# Tuning an antibody Fv against a Thermotogota DUF2007 protein

The antibody covers a mixed surface on its target, a DUF2007 domain-containing protein from Thermotogota. Helices present a hydrophobic patch bordered by charged side chains, and a neighbouring strand offers backbone groups for hydrogen bonding.

Target sequence: MKKLKEAIQLYEAKLIKGILENEGIEVRLQPSDIAYTDTIYFGEGSITDVLVPDEMLEKAKNILKEYRGKEQ

Starting Fv: VH: QVQLQQSGPRLVRPSQTLSLTCAISGDSISNIFLTWSWIRQSPSRGLEWLGRTYFDGGWRNDYAVSVKSRITVNPDTSRNQFTLQLNSVTPEDTALYYCARYDILSEVSAFEYWGQGTLVTVSS VL: QSALTQPASVSGSPGQSITISCTGTSSNIGSSNNITWYQQHPDKAPKVLLYYVSNRASGVSSRFSGSKSGNTASLTISGLQAEDQADYHCSSQAGVDRYVFGGGTKLTVL

Predicted starting complex, target first:
Amino acid sequence: MKKLKEAIQLYEAKLIKGILENEGIEVRLQPSDIAYTDTIYFGEGSITDVLVPDEMLEKAKNILKEYRGKEQ
Amino acid sequence: QVQLQQSGPRLVRPSQTLSLTCAISGDSISNIFLTWSWIRQSPSRGLEWLGRTYFDGGWRNDYAVSVKSRITVNPDTSRNQFTLQLNSVTPEDTALYYCARYDILSEVSAFEYWGQGTLVTVSS
Amino acid sequence: QSALTQPASVSGSPGQSITISCTGTSSNIGSSNNITWYQQHPDKAPKVLLYYVSNRASGVSSRFSGSKSGNTASLTISGLQAEDQADYHCSSQAGVDRYVFGGGTKLTVL
């Protein structure tokens, strides 16, 4: 598994996960190495890494780019 | 093309409310993949992220701890713009204020689009 | 003060290499690669230069490179040119305030 995104908000991570799983890519969300799982418990800012299989990394990037629209 | 056009008063008196507007062209403010931020710049503190608004089926806000008690960022879907309101300003709020777009889906993972900047002076 | 520490100024001559440091903590630089460098010319908004430590944004010269060691991220500009004279800002997304920035570094090309 490789990191597609690092240290993003959980909401953003879930949005990306939904897009990629709908395209058949396995996605794992994990707390960032510096993230404390209890930050949600005490407020804002839960930060999350988005992981995909190594061989799917470039495909995942292209899917997100196309989902945003072509160049835009 | 994506463009962020800022407007608002450039001089604000202490204790008043600083209000700025960012008009968006080339994108919809309610696009679920985009977030809309205010960032300011001063010689003493450099760049400082203040807060954002975004749409996820409802409107959400996140604010920096340092200004959370004084800040409001409001979307206006009918005009495709968003505003900054910063209450109870002091001279320490004197800064160059930028609006900026963050794209959740972008590989760059940074603020790629910025308004032109508005220098706001807080002075008696 | 700024969450990330940068030197206030750096200077170099055309053709030389210079390095700008950005020092934080284990929580915002040390354990996260979500680190961005922006270039800002006078009277202009910041422009993305590098993202995720070392990836160049579209159209950015290969003279710009980035690295990270411990709690310090570094921007290196090789073959310094007059147009590189600008302010440079580092940022990290790993902080509690979502986006934290350095104080900025003014680069002067002599």

All structures and binding effects here are computed, and it would take experiments to confirm them. Antibody residues are marked HC (heavy chain) or LC (light chain) and numbered sequentially along each chain; unmarked residues belong to the target.

At the start, the heavy chain covers the helical residues Tyr11, Leu15, Ile16, Ile19 and Tyr67 and forms salt bridges with Glu12, Lys61 and Arg68. The light chain meets the strand at Glu6 and Gln9 and also reaches Asp33 and Ile34. Each variant makes one swap in the running best.

## The light chain along the strand

LC Gln93 to Pro changes a CDR-L3 residue that only grazes Ala7, Ile8 and Ile47. The swap is predicted to improve binding and becomes the running best. Proline settles against Ala7, and hydrogen bonds appear from LC Asn33 to Glu6, LC Arg98 to Gln9 and LC Tyr99 to Glu12, although LC Ala94 leaves Ile34. Proline restricts the backbone, which may hold the loop in a shape that suits its neighbours.

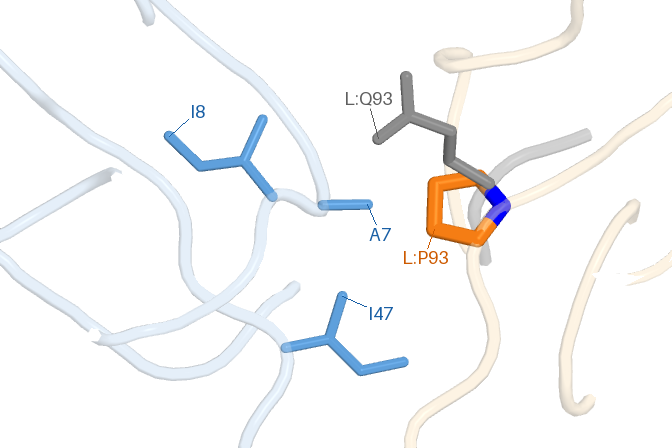
LC Gln93 to Pro, with the old side chain in gray, the new one in orange and target Ala7, Ile8 and Ile47 in blue. The close-ups each come from a single predicted structure, whose polar contacts are dashed; a bond that most other predictions lack is treated as absent in the text.

LC Ser32 to Arg puts a long cation in CDR-L1, where serine lightly touches Glu6 and Ala7. The predicted effect is strongly negative, so serine stays. Arginine only brushes those residues, target Ser32 and Asp33. Backbone hydrogen bonds are gained elsewhere, but HC Ile104 loses Tyr11 and Leu15, and HC Leu105 loses Ile19. Accommodating the bulk seems to cost packing on the helix.

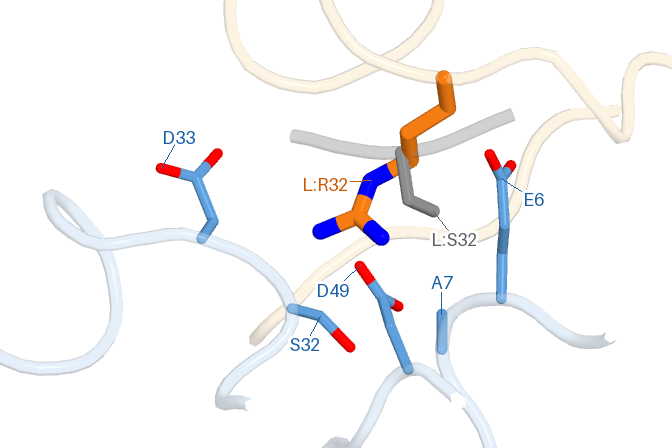
LC Ser32 to Arg beside target Glu6, Ala7, Ser32 and Asp33.

LC Ser31 to His enlarges a residue in faint contact with Asp33. It is predicted to be tolerated, without benefit, and is not kept. Histidine rests on target Ser32 and Asp33, but the recently gained hydrogen bonds to Gln9 and Glu12 disappear, perhaps cancelling the added packing.

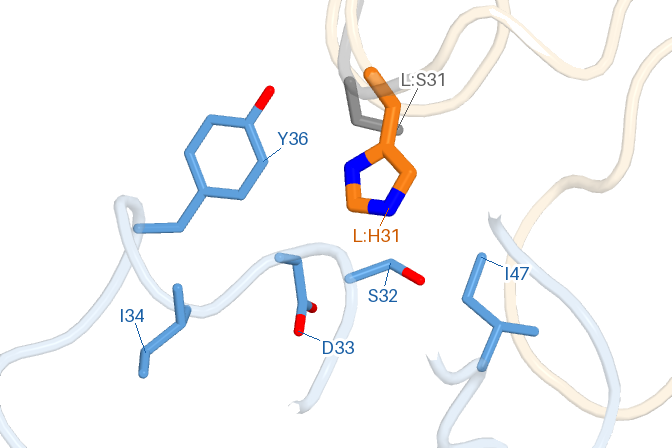
LC Ser31 to His with target Ser32, Asp33 and Ile34.

LC Asn33 to Gln lengthens a residue that lies against Glu6 and makes both backbone and side-chain hydrogen bonds to it. This is predicted to impair binding severely and is dropped. The backbone bond and packing survive, but the side-chain bond is lost, as is the contact of HC Leu105 with Ile19. The extra methylene probably carries the amide out of position.

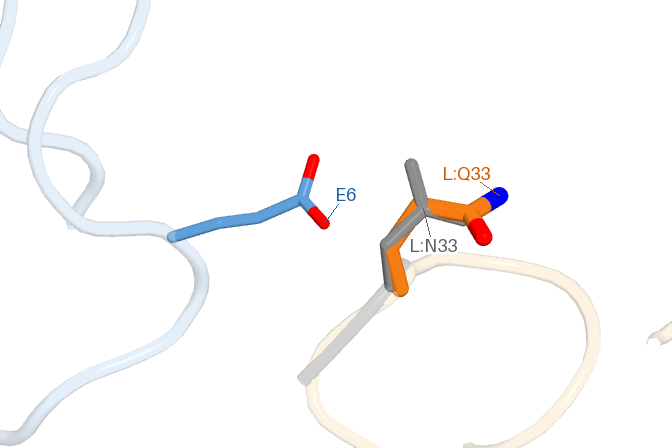
LC Asn33 to Gln next to target Glu6.

LC Ser32 to Lys returns to the serine that skims Glu6 and Ala7. The swap is predicted to be highly damaging and is discarded. Lysine packs against Ala7 and forms a salt bridge with Asp33, yet LC Asn34 loses its hydrogen bond to the Ala7 backbone, LC Arg98 its backbone bond to Gln9, and HC Leu105 its contact with Ile19. As with arginine, a long cation here appears to disturb more than it adds.

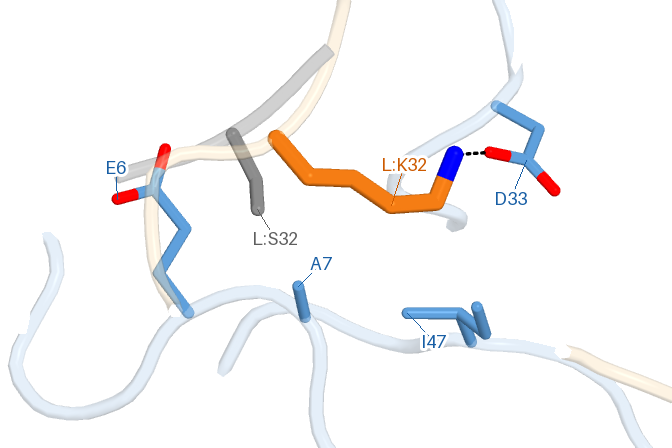
LC Ser32 to Lys among target Glu6, Ala7, Asp33 and Ile47.

## The helical face and the rim around Ile34

HC Phe33 to Tyr adds a hydroxyl to the CDR-H1 ring lying on Leu15, Ile19, Tyr67 and Glu71. It is predicted to boost binding and is carried forward. Tyrosine keeps all but the Tyr67 contact in this model, while LC Ser31 now packs against Asp33. The contacts do not clearly explain the gain, though a polar-tipped ring may suit the edge of a hydrophobic patch.

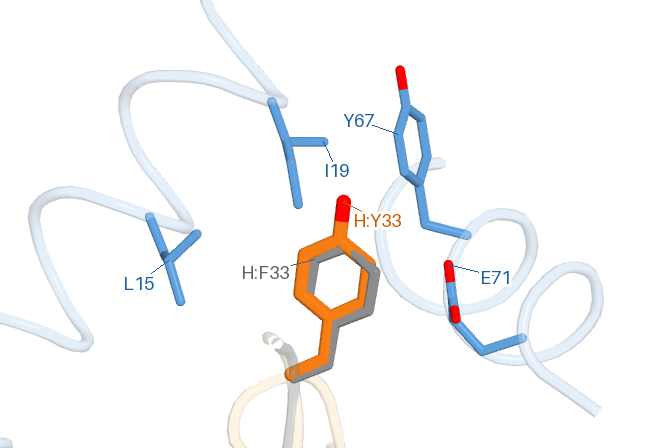
HC Phe33 to Tyr with target Leu15, Ile19, Tyr67 and Glu71.

LC Ser27 to Met alters a CDR-L1 residue just within reach of Ile34 and Ala35. The predicted effect is neutral, and the running best stands. Methionine lies against Ala35, HC Asn31 gains Gln72 and LC Pro93 gains Ile34, while LC Asn33 loses its packing on Glu6. Extra contact at the rim may simply be worth little.

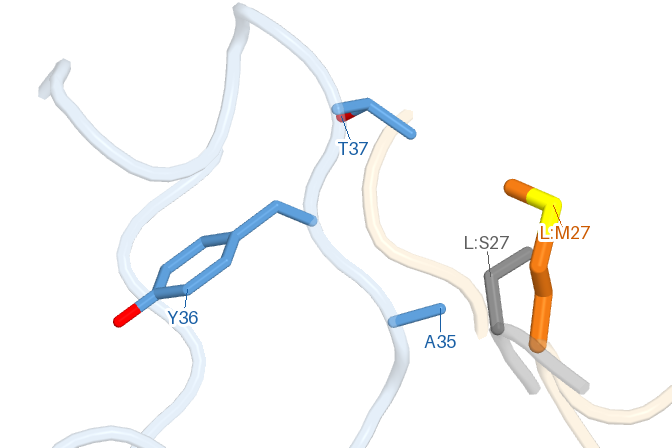
LC Ser27 to Met near target Ala35, Tyr36 and Thr37.

HC Tyr102 to Arg replaces a CDR-H3 ring that has only slight contact with Glu12. This is predicted to diminish binding, so tyrosine remains. Arginine forms a salt bridge with Glu12, but HC Leu105 comes off Ile19, LC Ser31 comes off Asp33, and HC Ser109 loses its hydrogen bond to Lys5. Since Glu12 already pairs with HC Arg52, a second cation probably cannot repay those losses.

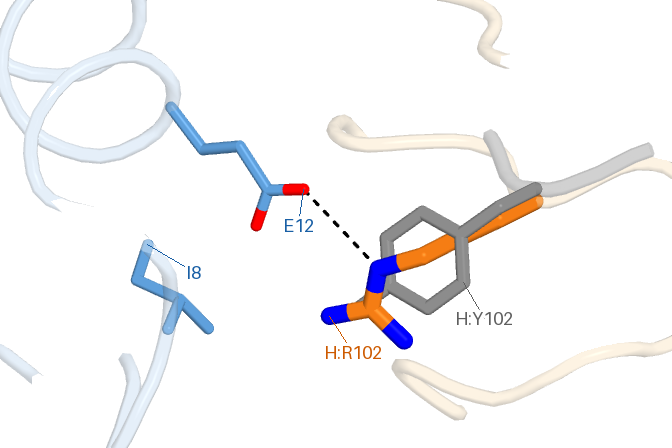
HC Tyr102 to Arg beside target Ile8 and Glu12.

LC Ser31 to Asn changes a serine that by now rests on Asp33 and Ile34. Predicted binding is about the same, and the swap is not adopted. Asparagine touches the same two residues, so its amide apparently adds nothing useful.

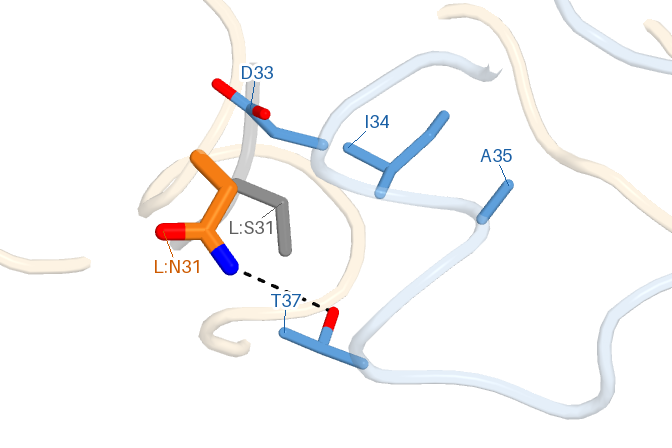
LC Ser31 to Asn with target Asp33, Ile34, Ala35 and Thr37.

LC Ser31 to Gly removes that same side chain from Asp33 and Ile34. This is predicted to be advantageous and joins the running best. Glycine only grazes target Ser32, Asp33 and Ile34, while LC Pro93 gains packing on Ile34. Hydrogen bonds from HC Ile32 to Tyr11 and LC Asn34 to Ala7 are lost. With histidine and asparagine both neutral, the benefit may come from glycine's backbone freedom letting the light chain settle differently.

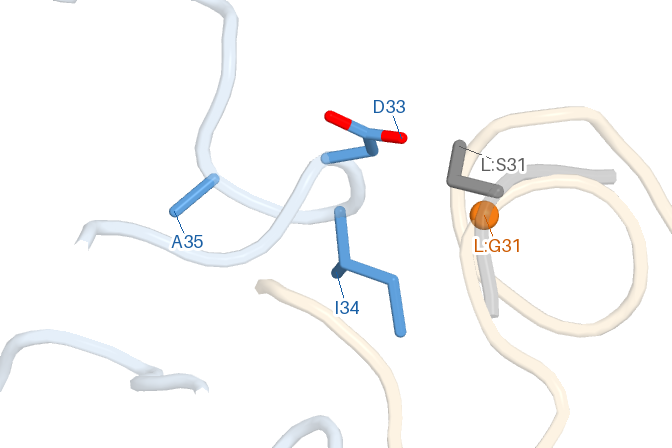
LC Ser31 to Gly with target Asp33, Ile34 and Ala35.

## The heavy chain around Glu12

HC Arg52 to Ile puts a branched hydrocarbon in place of the CDR-H2 salt bridge to Glu12. The predicted effect is sharply negative, and arginine is retained. Isoleucine contacts Tyr11 and the whole pose shifts. HC Tyr33 leaves Leu15 and Ile19 for Arg68, HC Ile32 moves onto Ile19 and Tyr67, and HC Ile104 loses Ile16. The salt bridge likely helps keep the heavy chain in register on the helix.

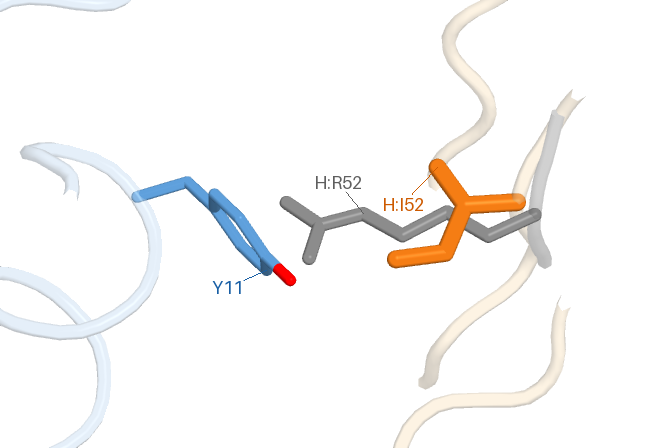
HC Arg52 to Ile near target Tyr11, with the old binder laid onto the new pose.

HC Ser109 to Arg replaces a small CDR-H3 residue that hydrogen bonds to Lys5. It is predicted to impair binding greatly and is rejected. Arginine reaches Ile8 and pairs with Glu12, but sits close to the positive charge of Lys5. The pose shifts, HC Arg52 loses Glu12, and HC Tyr33 again trades Leu15 and Ile19 for Arg68. Charge repulsion and competition for Glu12 are both plausible causes.

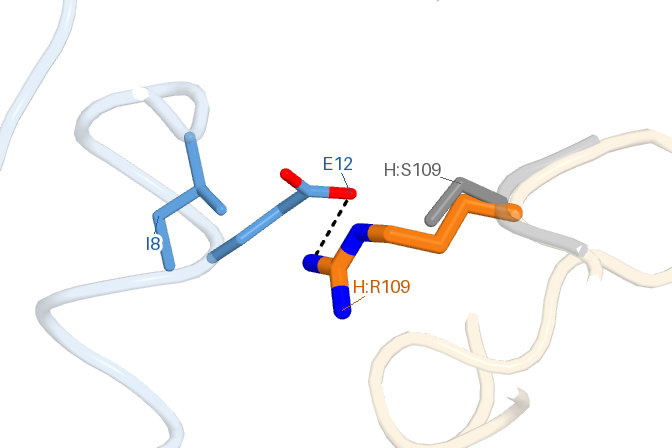
HC Ser109 to Arg near target Ile8 and Glu12, with the old binder laid onto the new pose.

HC Ile104 to Asn makes a polar residue of the CDR-H3 side chain nestled against Tyr11, Glu12 and Ile16. This is predicted to be very damaging, and isoleucine stays. Asparagine keeps only the Glu12 contact, suggesting that a similarly sized amide cannot replace the hydrophobic packing.

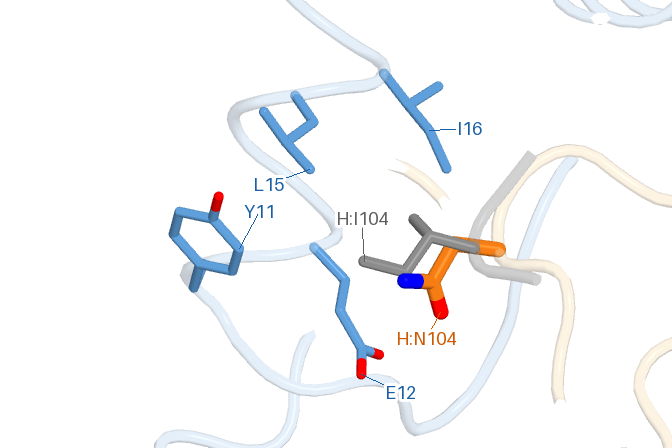
HC Ile104 to Asn among target Tyr11, Glu12, Leu15 and Ile16.

HC Ile104 to Pro offers a compact nonpolar ring to the same Tyr11, Glu12 and Ile16. It is predicted to diminish binding steeply and is not kept. Proline touches Glu12 and makes a backbone hydrogen bond to Lys5, and HC Leu34 gains Arg68, but Tyr11 and Ile16 are again lost. The site seems to need isoleucine's reach as well as its hydrophobicity.

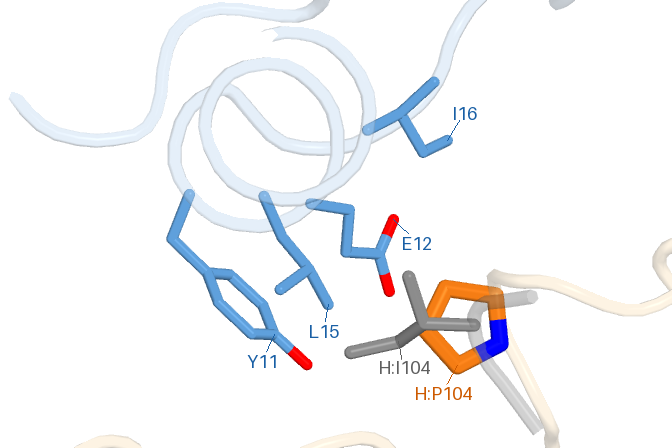
HC Ile104 to Pro among target Tyr11, Glu12, Leu15 and Ile16.

## The edges at Tyr11 and Ile47

HC Asp56 to Asn neutralizes a CDR-H2 residue that has no consistent target contact in the running best. The predicted effect is positive, and the swap is kept. Asparagine packs against Tyr11, while HC Leu105 loses contact with Arg68. A neutral amide is easier to shield from water than a carboxylate, and it may also sit better near the acidic Glu44.

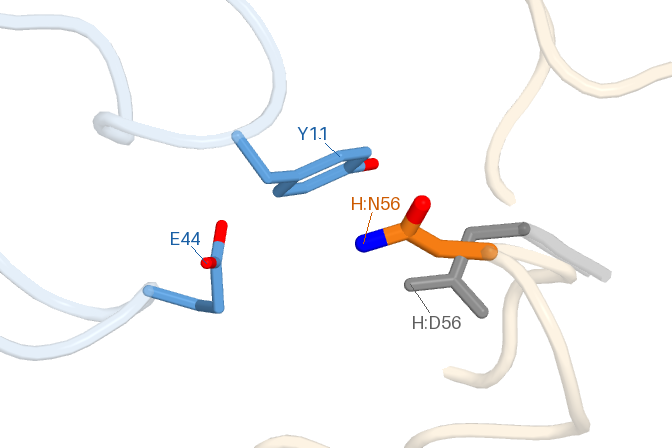
HC Asp56 to Asn with target Tyr11 and Glu44.

LC Gly95 to Ile adds a side chain where CDR-L3 passes lightly over Ile34 and Ile47. It is predicted to be tolerated but no better, so glycine remains. Isoleucine packs against Ala35, Tyr41 and Ile47. The contacts do not explain the lack of gain, though losing glycine's flexibility could offset them.

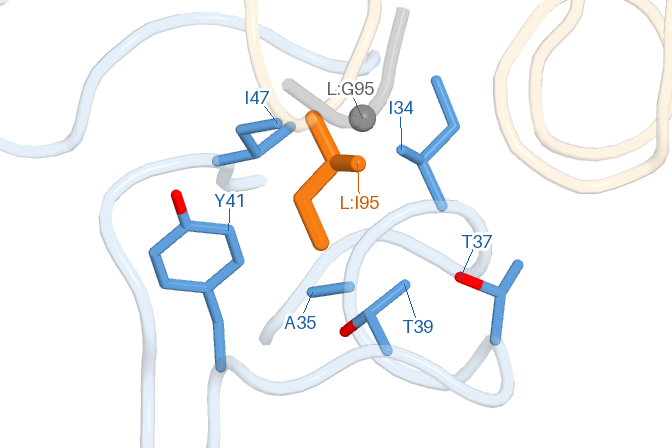
LC Gly95 to Ile among target Ile34, Ala35, Tyr41 and Ile47.

## The whole interface

The best design overall carries LC Gln93 to Pro, HC Phe33 to Tyr, LC Ser31 to Gly and HC Asp56 to Asn. Together they are predicted to improve binding greatly over the start. The interface is modelled with confidence, and in this model HC Tyr33 both packs against Tyr67 and hydrogen bonds to it.

Final Fv: VH: QVQLQQSGPRLVRPSQTLSLTCAISGDSISNIYLTWSWIRQSPSRGLEWLGRTYFNGGWRNDYAVSVKSRITVNPDTSRNQFTLQLNSVTPEDTALYYCARYDILSEVSAFEYWGQGTLVTVSS VL: QSALTQPASVSGSPGQSITISCTGTSSNIGGSNNITWYQQHPDKAPKVLLYYVSNRASGVSSRFSGSKSGNTASLTISGLQAEDQADYHCSSPAGVDRYVFGGGTKLTVL

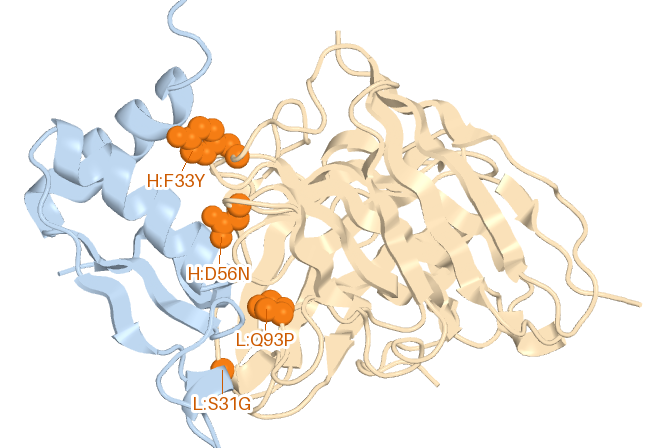
The final complex, with the target in pale blue, the binder in pale orange and the side chains that differ from the start as orange spheres.

On the helices, the predictions favor hydrophobic side chains with enough reach: HC Ile104 against Tyr11 and Ile16, HC Leu105 against Ile19 and Tyr67, and HC Tyr33 across Leu15, Ile19 and Tyr67. Around them, the favored design pairs HC Arg52 with Glu12 and HC Asp103 with Arg68, and places neutral HC Asn56 beside Tyr11.

Along the strand, the predictions favor short polar residues, with HC Ser106 and HC Ser109 at Lys5, and LC Asn33 and LC Asn34 at Glu6. LC Tyr52 also bonds to the Glu6 backbone, LC Pro93 covers Ala7 and Ile34, and glycine does best of the residues tried at LC position 31.

The models argue against long cations at LC position 32, extra arginines near Glu12, lengthening LC Asn33, and giving up HC Arg52 or HC Ile104. Larger side chains on the rim around Ile34 add contacts without predicted benefit, so preserving the helical packing and the strand's hydrogen bonds comes first.